Student: The target is a DUF4333 domain-containing protein from Corynebacterium, and the site is crowded with carboxylates around a patch of nonpolar side chains. How does a binder cover that patch while accommodating charges that prefer water?

The target sequence is: MRRRLMPAVLAGTLLVSGLSGCSLFGSSVSQDEVEDIISDKVGEAEDVRCKGDLEGEEDAKQTCAIQREDGDWLEFDIVVTKVDGDTVEFEPEDEQTPLDGEPDY

The starting minibinder is: QQKKKSYTRKEILDLIFDVMFKELGLRFRYRKRRRRKKYSREERRLLRRARRSRRKRRAFLLRVRDALYERFYDNPEALRSIDRYIDEMLA

Tutor: It has to balance nonpolar burial against the cost of stripping water from charged groups. All effects on binding here, like the structures, are inferred by computation and not observed. Each step is made on the best design so far and compared with it.

Student: What does p.Leu26Asp/p.Leu61Tyr do to the binder?

Tutor: It gives a predicted loss. Leu26, in a loop, rests on target Pro92, which aspartate only grazes, while Tyr61 in helix 3 keeps leucine's contact with target Glu44. A charge beside a nonpolar patch may be costly, but the two effects are not separated.

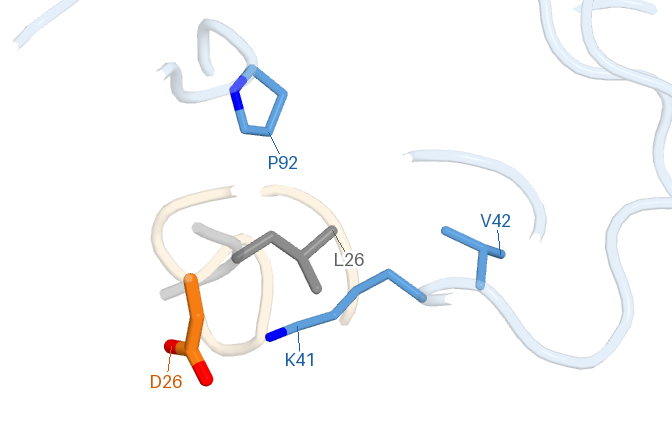
Binder p.Leu26Asp near target Lys41, Val42 and Pro92, with the old side chain gray, the new one orange and target residues blue. Dashes in these pictures mark polar contacts in a single prediction; the text goes by what most predictions agree on, which may be fewer bonds.

Student: And p.Arg49Glu, in helix 2?

Tutor: It is predicted to bind worse. The arginine only brushes target Glu46, Asp47 and Gln67, and glutamate has no lasting contact. Charge acts at a distance, so the nearby acids may repel it.

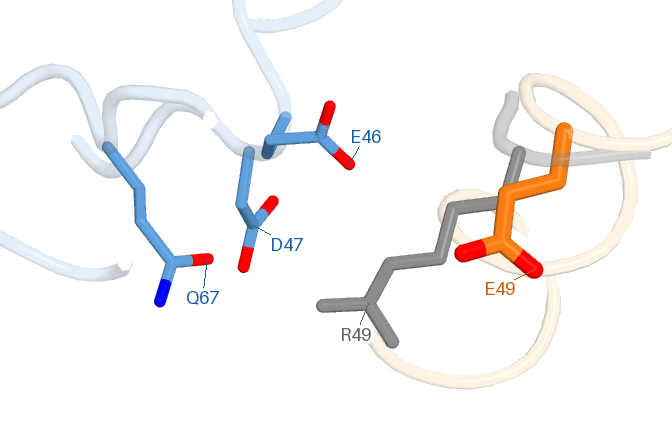
Binder p.Arg49Glu with target Glu46, Asp47 and Gln67.

Student: How does p.Met20Glu fare in helix 1?

Tutor: It is predicted to be harmless, but is not kept. Glutamate lies against target Val42 as methionine does, and adds a hydrogen bond to the backbone of target Gly43, which may offset the cost of its polarity.

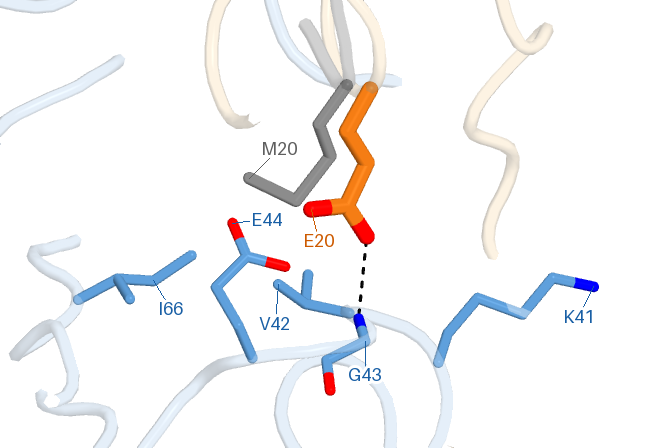
Binder p.Met20Glu beside target Val42, Gly43 and Glu44.

Student: What about p.Phe17Leu/p.Phe21Val, in the same helix?

Tutor: That is a large predicted loss. Phe17 lies against target Glu44, Ile66, Arg68 and Leu74; leucine reaches target Gln96 but gives up Glu44 and Arg68. Phe21 meets target Phe76, Pro92 and Gln96, whereas valine meets Pro92 and Asp94. The smaller side chains probably cover this surface less well, though neither is tested alone.

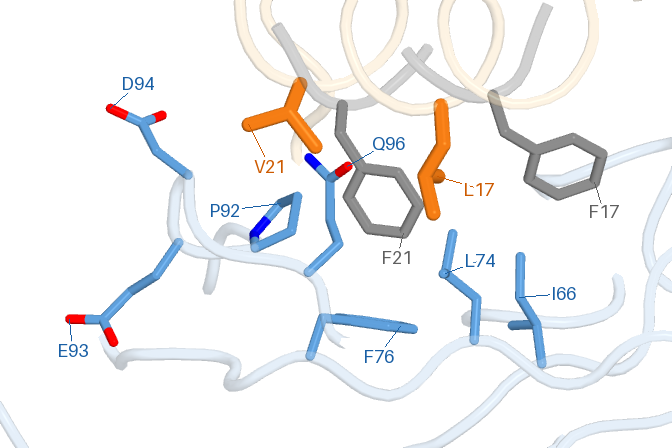
Binder p.Phe17Leu/p.Phe21Val facing target Ile66, Leu74, Phe76 and Pro92.

Student: What comes of p.Arg27Tyr/p.Lys32His?

Tutor: Predicted binding is about the same, and the pair is not adopted. Loop residue 27 trades a salt bridge with target Glu91 for hydrogen bonds with target Glu89 and Lys41. His32 keeps the backbone hydrogen bond to target Asp86, which needs no particular side chain.

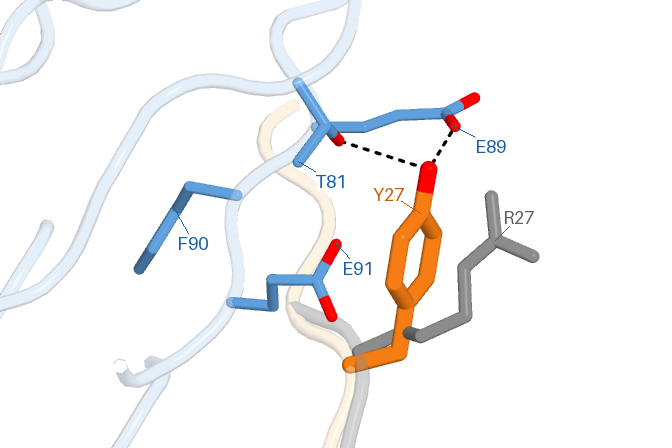
Binder p.Arg27Tyr near target Glu89, Phe90 and Glu91.

Student: And p.Leu26Ala/p.Phe60Trp?

Tutor: This is expected to be a weaker binder. Ala26 still touches target Pro92, and Trp60 in helix 3 covers target Val42, Gly43 and Glu44 as phenylalanine does. With the partners unchanged, the contacts do not explain the result.

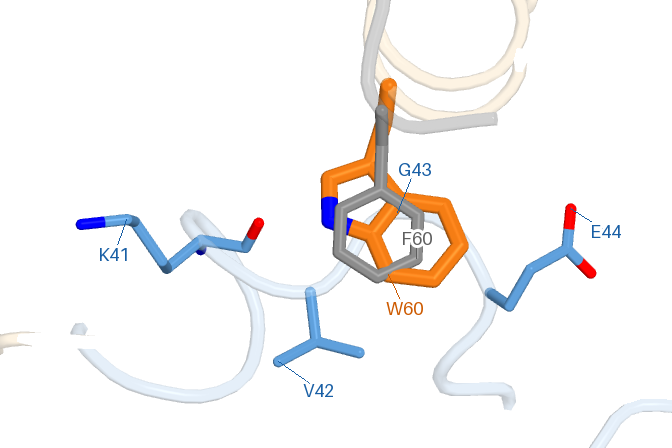
Binder p.Phe60Trp over target Val42, Gly43 and Glu44.

Student: What happens with p.Phe21Trp?

Tutor: It is predicted to be harmful. Tryptophan keeps the old partners and adds target Ile66, Asp94 and a hydrogen bond to the Glu93 backbone. However, binder Leu13, Phe17 and Phe60 lose target Glu69, Leu74 and Val42, respectively. The larger ring may make room for itself at its neighbors' expense.

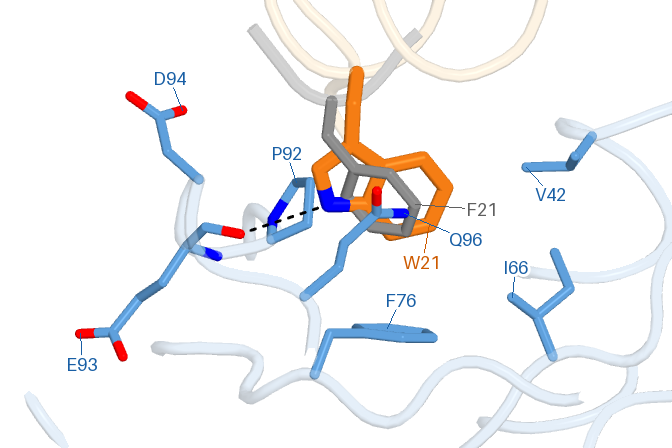
Binder p.Phe21Trp among target Ile66, Phe76, Pro92 and Glu93.

Student: How about p.Leu13Arg/p.Arg45Glu?

Tutor: The pair is predicted to bind worse. Leu13 in helix 1 lies along target Arg68, Glu69 and Asp70; arginine there forms a salt bridge with Asp70 but brings positive charge near Arg68. In helix 2, Glu45 escapes target Arg49 only to approach target Asp47. Either like-charge pairing could contribute.

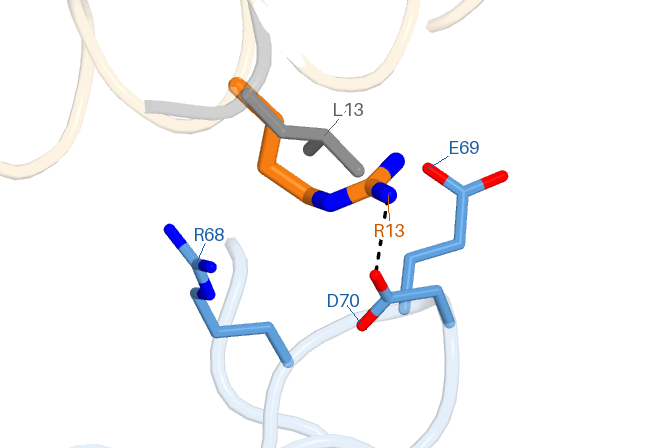
Binder p.Leu13Arg beside target Arg68, Glu69 and Asp70.

Student: And p.Arg9Lys, in helix 1?

Tutor: No real change is predicted, and Arg9 stays. Its salt bridge to target Glu69 dwindles to a glancing contact with lysine, while binder Arg44 gains one with target Asp32, perhaps compensating.

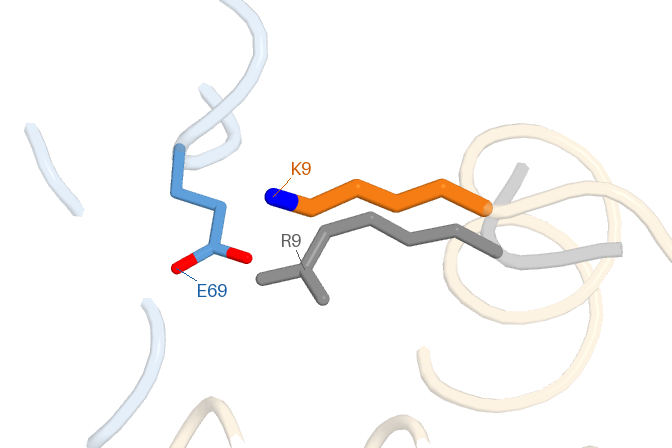
Binder p.Arg9Lys with target Glu69.

Student: What does p.Phe17Tyr/p.Lys32Arg do?

Tutor: It brings a predicted gain and becomes the best design so far. Tyr17 retains the ring's contacts and adds a hydrogen bond to target Glu44. Arg32 keeps the backbone bond to target Asp86 and adds a hydrogen bond to the backbone of target Gly26. Both preserve an existing role while adding a polar contact, so either could be responsible.

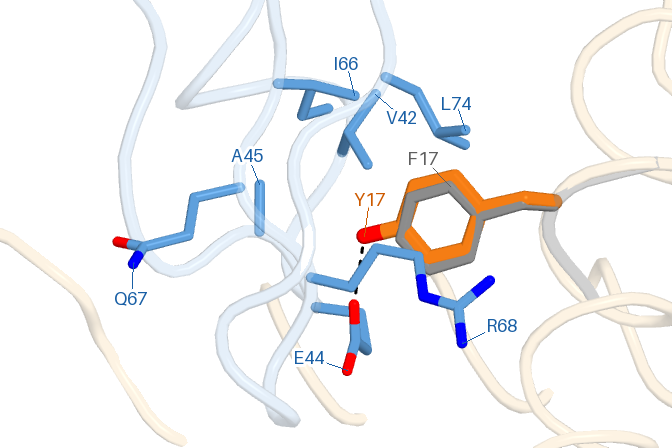
Binder p.Phe17Tyr among target Glu44, Ile66, Arg68 and Leu74.

Student: From there, what about p.Arg32Glu/p.Arg52Phe?

Tutor: A weaker binder is expected. Glu32 still pairs with the backbone of target Asp86 but loses target Gly26. Loop residue Arg52 has a salt bridge to target Glu46 and a hydrogen bond to the backbone of target Ala45, whereas phenylalanine finds no stable partner. Both substitutions also remove positive charge, which probably matters on this acidic surface.

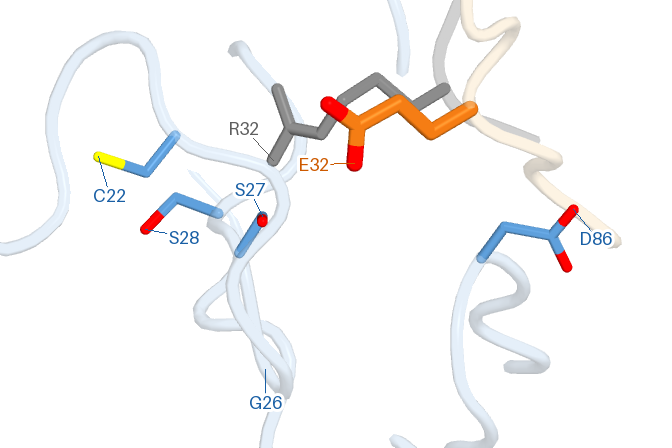
Binder p.Arg32Glu near target Gly26, Ser27 and Asp86.

Student: And p.Arg44His, in helix 2?

Tutor: It is predicted to be helpful and is carried forward. Arginine forms salt bridges with target Asp32 and Glu35; histidine sits against target Asp32 and Asp36, hydrogen bonding to the latter. Binder Arg41 now bridges to Asp32, so the compact ring may let neighboring side chains share these acids more effectively.

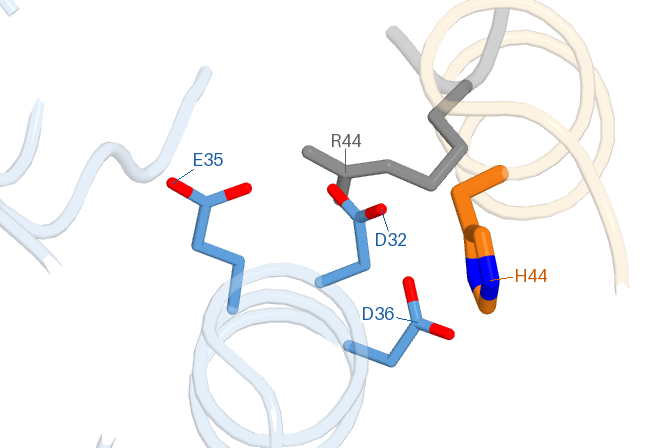
Binder p.Arg44His facing target Asp32, Glu35 and Asp36.

Student: What follows from p.Arg41Gln/p.Arg52Phe?

Tutor: A predicted loss. Gln41 gives up the salt bridges to target Asp32 and Glu35 and merely skims the surface, while Phe52 forfeits the one to target Glu46. Lost charge pairing is a likely cause, although p.Arg52Phe appears only in combinations, so its share is unknown.

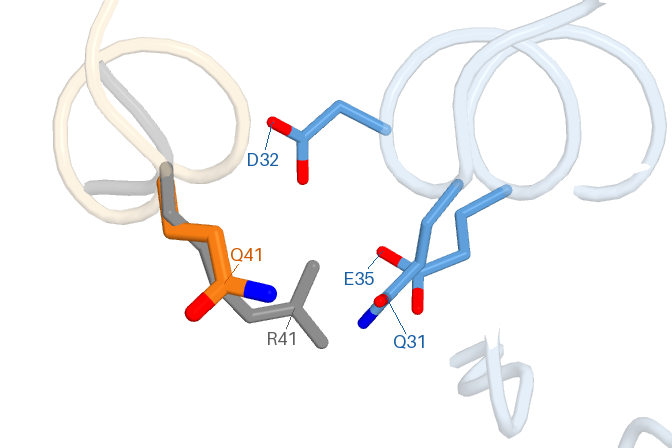
Binder p.Arg41Gln near target Gln31, Asp32 and Glu35.

Student: How does p.Leu24Met/p.Asp66Arg compare?

Tutor: It is predicted to be neutral and is left out. Neither position 24, in a loop, nor position 66, in helix 3, has a persistent target contact before or after.

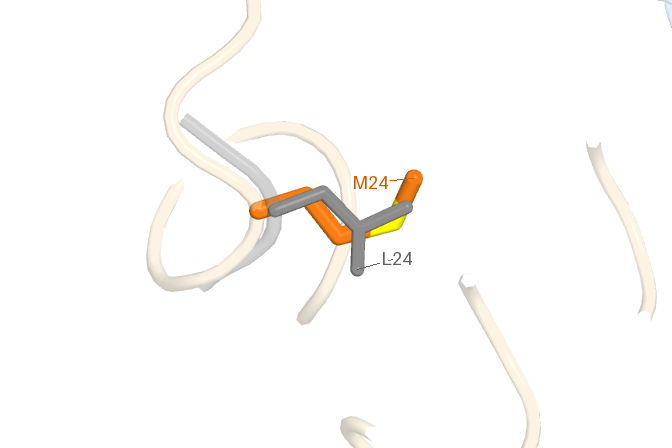
Binder p.Leu24Met, with no target residue close enough to draw.

Student: And p.Leu13Gly/p.Met20Tyr?

Tutor: That design is predicted to bind far worse. Gly13 loses nearly all of leucine's contact with target Arg68, Glu69 and Asp70, while Tyr20 still meets target Val42. Glycine could both leave a gap and loosen helix 1, but a cost from the bulkier tyrosine cannot be excluded.

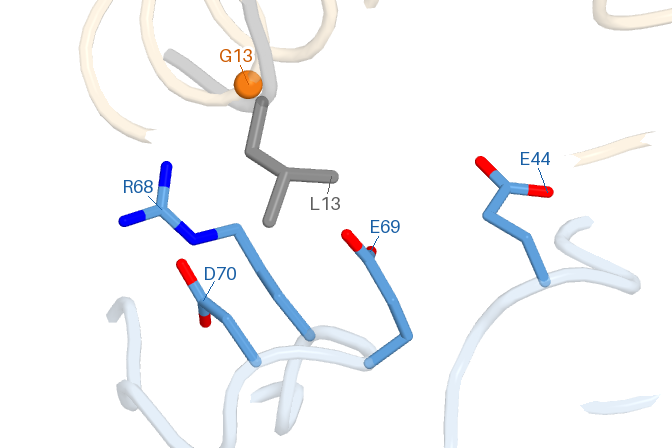
Binder p.Leu13Gly beside target Arg68, Glu69 and Asp70.

Student: What does p.Asp66Arg do alone?

Tutor: Predicted binding holds level, so Asp66 stays. Neither side chain engages the target, although binder Arg31 gains a salt bridge to target Asp86. Extra positive charge alone seems insufficient.

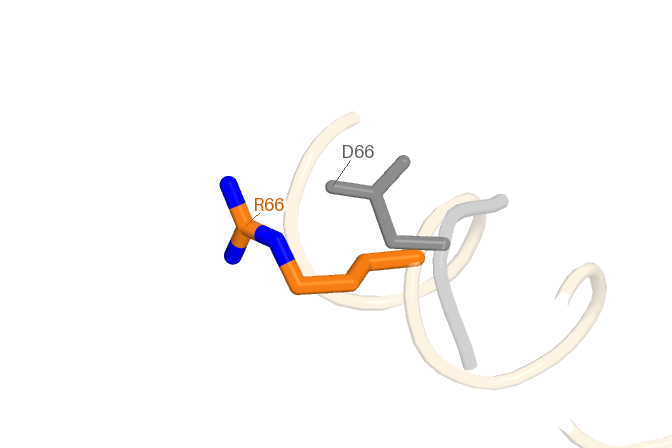
Binder p.Asp66Arg, with no target residue within drawing range.

Student: What about p.Val19Ala/p.Arg32Lys?

Tutor: The pair is predicted to be harmless, and is not retained. Position 19 in helix 1 stays off the target. Lys32 loses arginine's hydrogen bond, now to target Ser27, but keeps the backbone bond to target Asp86. This hints that Tyr17 matters more in the earlier predicted gain, without isolating it.

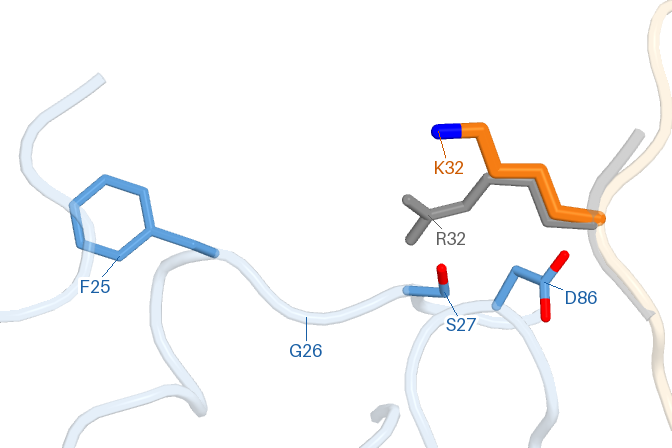
Binder p.Arg32Lys near target Gly26, Ser27 and Asp86.

Student: And p.Phe28Val, in the binder's strand?

Tutor: It is predicted to be harmful. Valine preserves the backbone hydrogen bond to target Phe90 and still touches target Ile37, Lys41 and Phe90, but no longer reaches Ile38 or Pro92. Valine generally suits strands, so the likelier problem is an underfilled nonpolar patch.

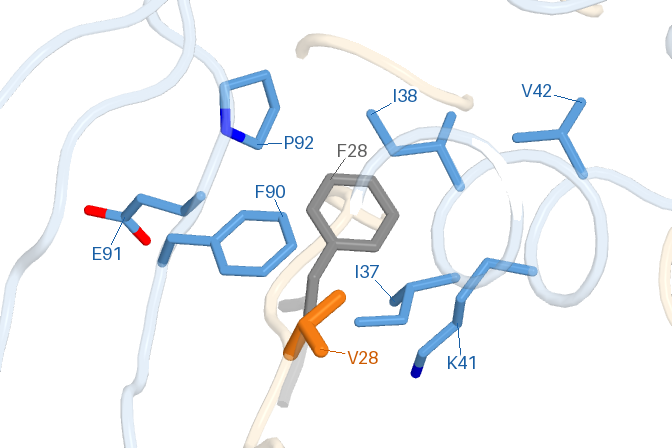
Binder p.Phe28Val among target Ile37, Ile38, Phe90 and Pro92.

Student: How does p.Arg57His fare in helix 3?

Tutor: It is expected to make a weaker binder. Histidine stays against target Gly43 and hydrogen bonds to its backbone, but arginine's salt bridge to target Glu69 disappears, as does binder Leu13's contact there. This position probably benefits from arginine's reach and charge.

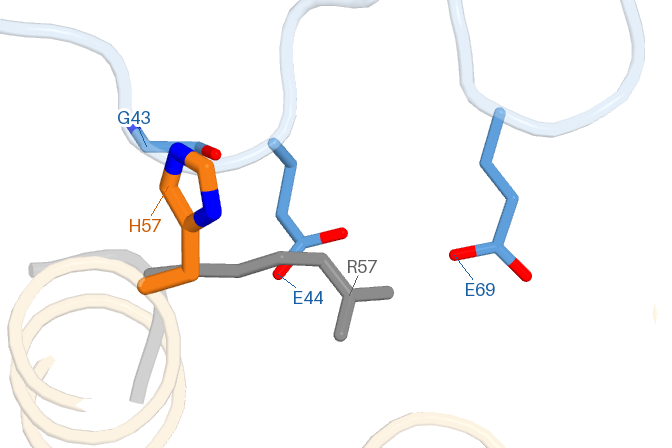
Binder p.Arg57His with target Gly43, Glu44 and Glu69.

Student: Which design comes out best overall?

Tutor: The one carrying p.Phe17Tyr/p.Lys32Arg/p.Arg44His, which is predicted to bind far better than the start. Its interface is modelled with confidence, although the hydrogen bond from binder Tyr17 to target Glu44 does not persist in it, making that bond an uncertain explanation.

Its sequence is: QQKKKSYTRKEILDLIYDVMFKELGLRFRYRRRRRRKKYSREEHRLLRRARRSRRKRRAFLLRVRDALYERFYDNPEALRSIDRYIDEMLA

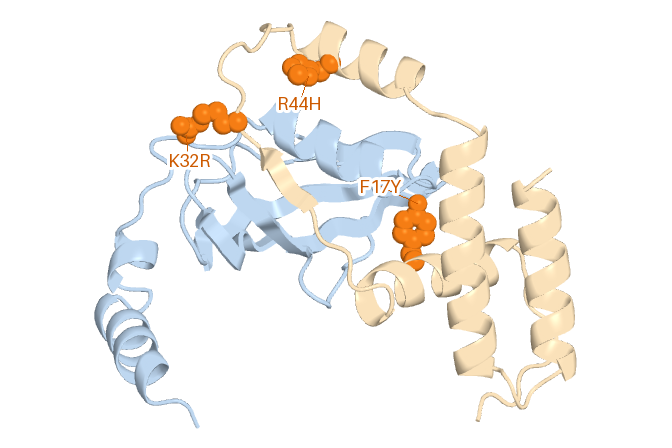
The whole final complex, with the target pale blue, the binder pale orange and the side chains that differ from the start as orange spheres.

Student: So what does this target want from a binder?

Tutor: The predictions favor a closely fitted, largely nonpolar center: binder Leu13 along the target's Arg68 to Asp70 stretch, an aromatic ring at 17 over target Ile66 and Leu74, and phenylalanines at 21 and 28 by target Pro92. The binder's strand and adjoining loop pair through their backbone with target Phe90, Val88 and Asp86. Around that center, the predictions favor binder His44 by target Asp36 and arginines facing acids at binder positions 49 and 57, and probably 41 and 52. Binder Leu26 and Phe60 also look worth keeping, though only paired substitutions test them, while positions 9, 20, 27 and 32 tolerate some change.

They argue against shrinking the central side chains, enlarging Phe21 to tryptophan, or placing new acids near target Glu46 and Asp47. Positive charge appears useful where it faces a target carboxylate, with no predicted benefit from adding it away from the interface.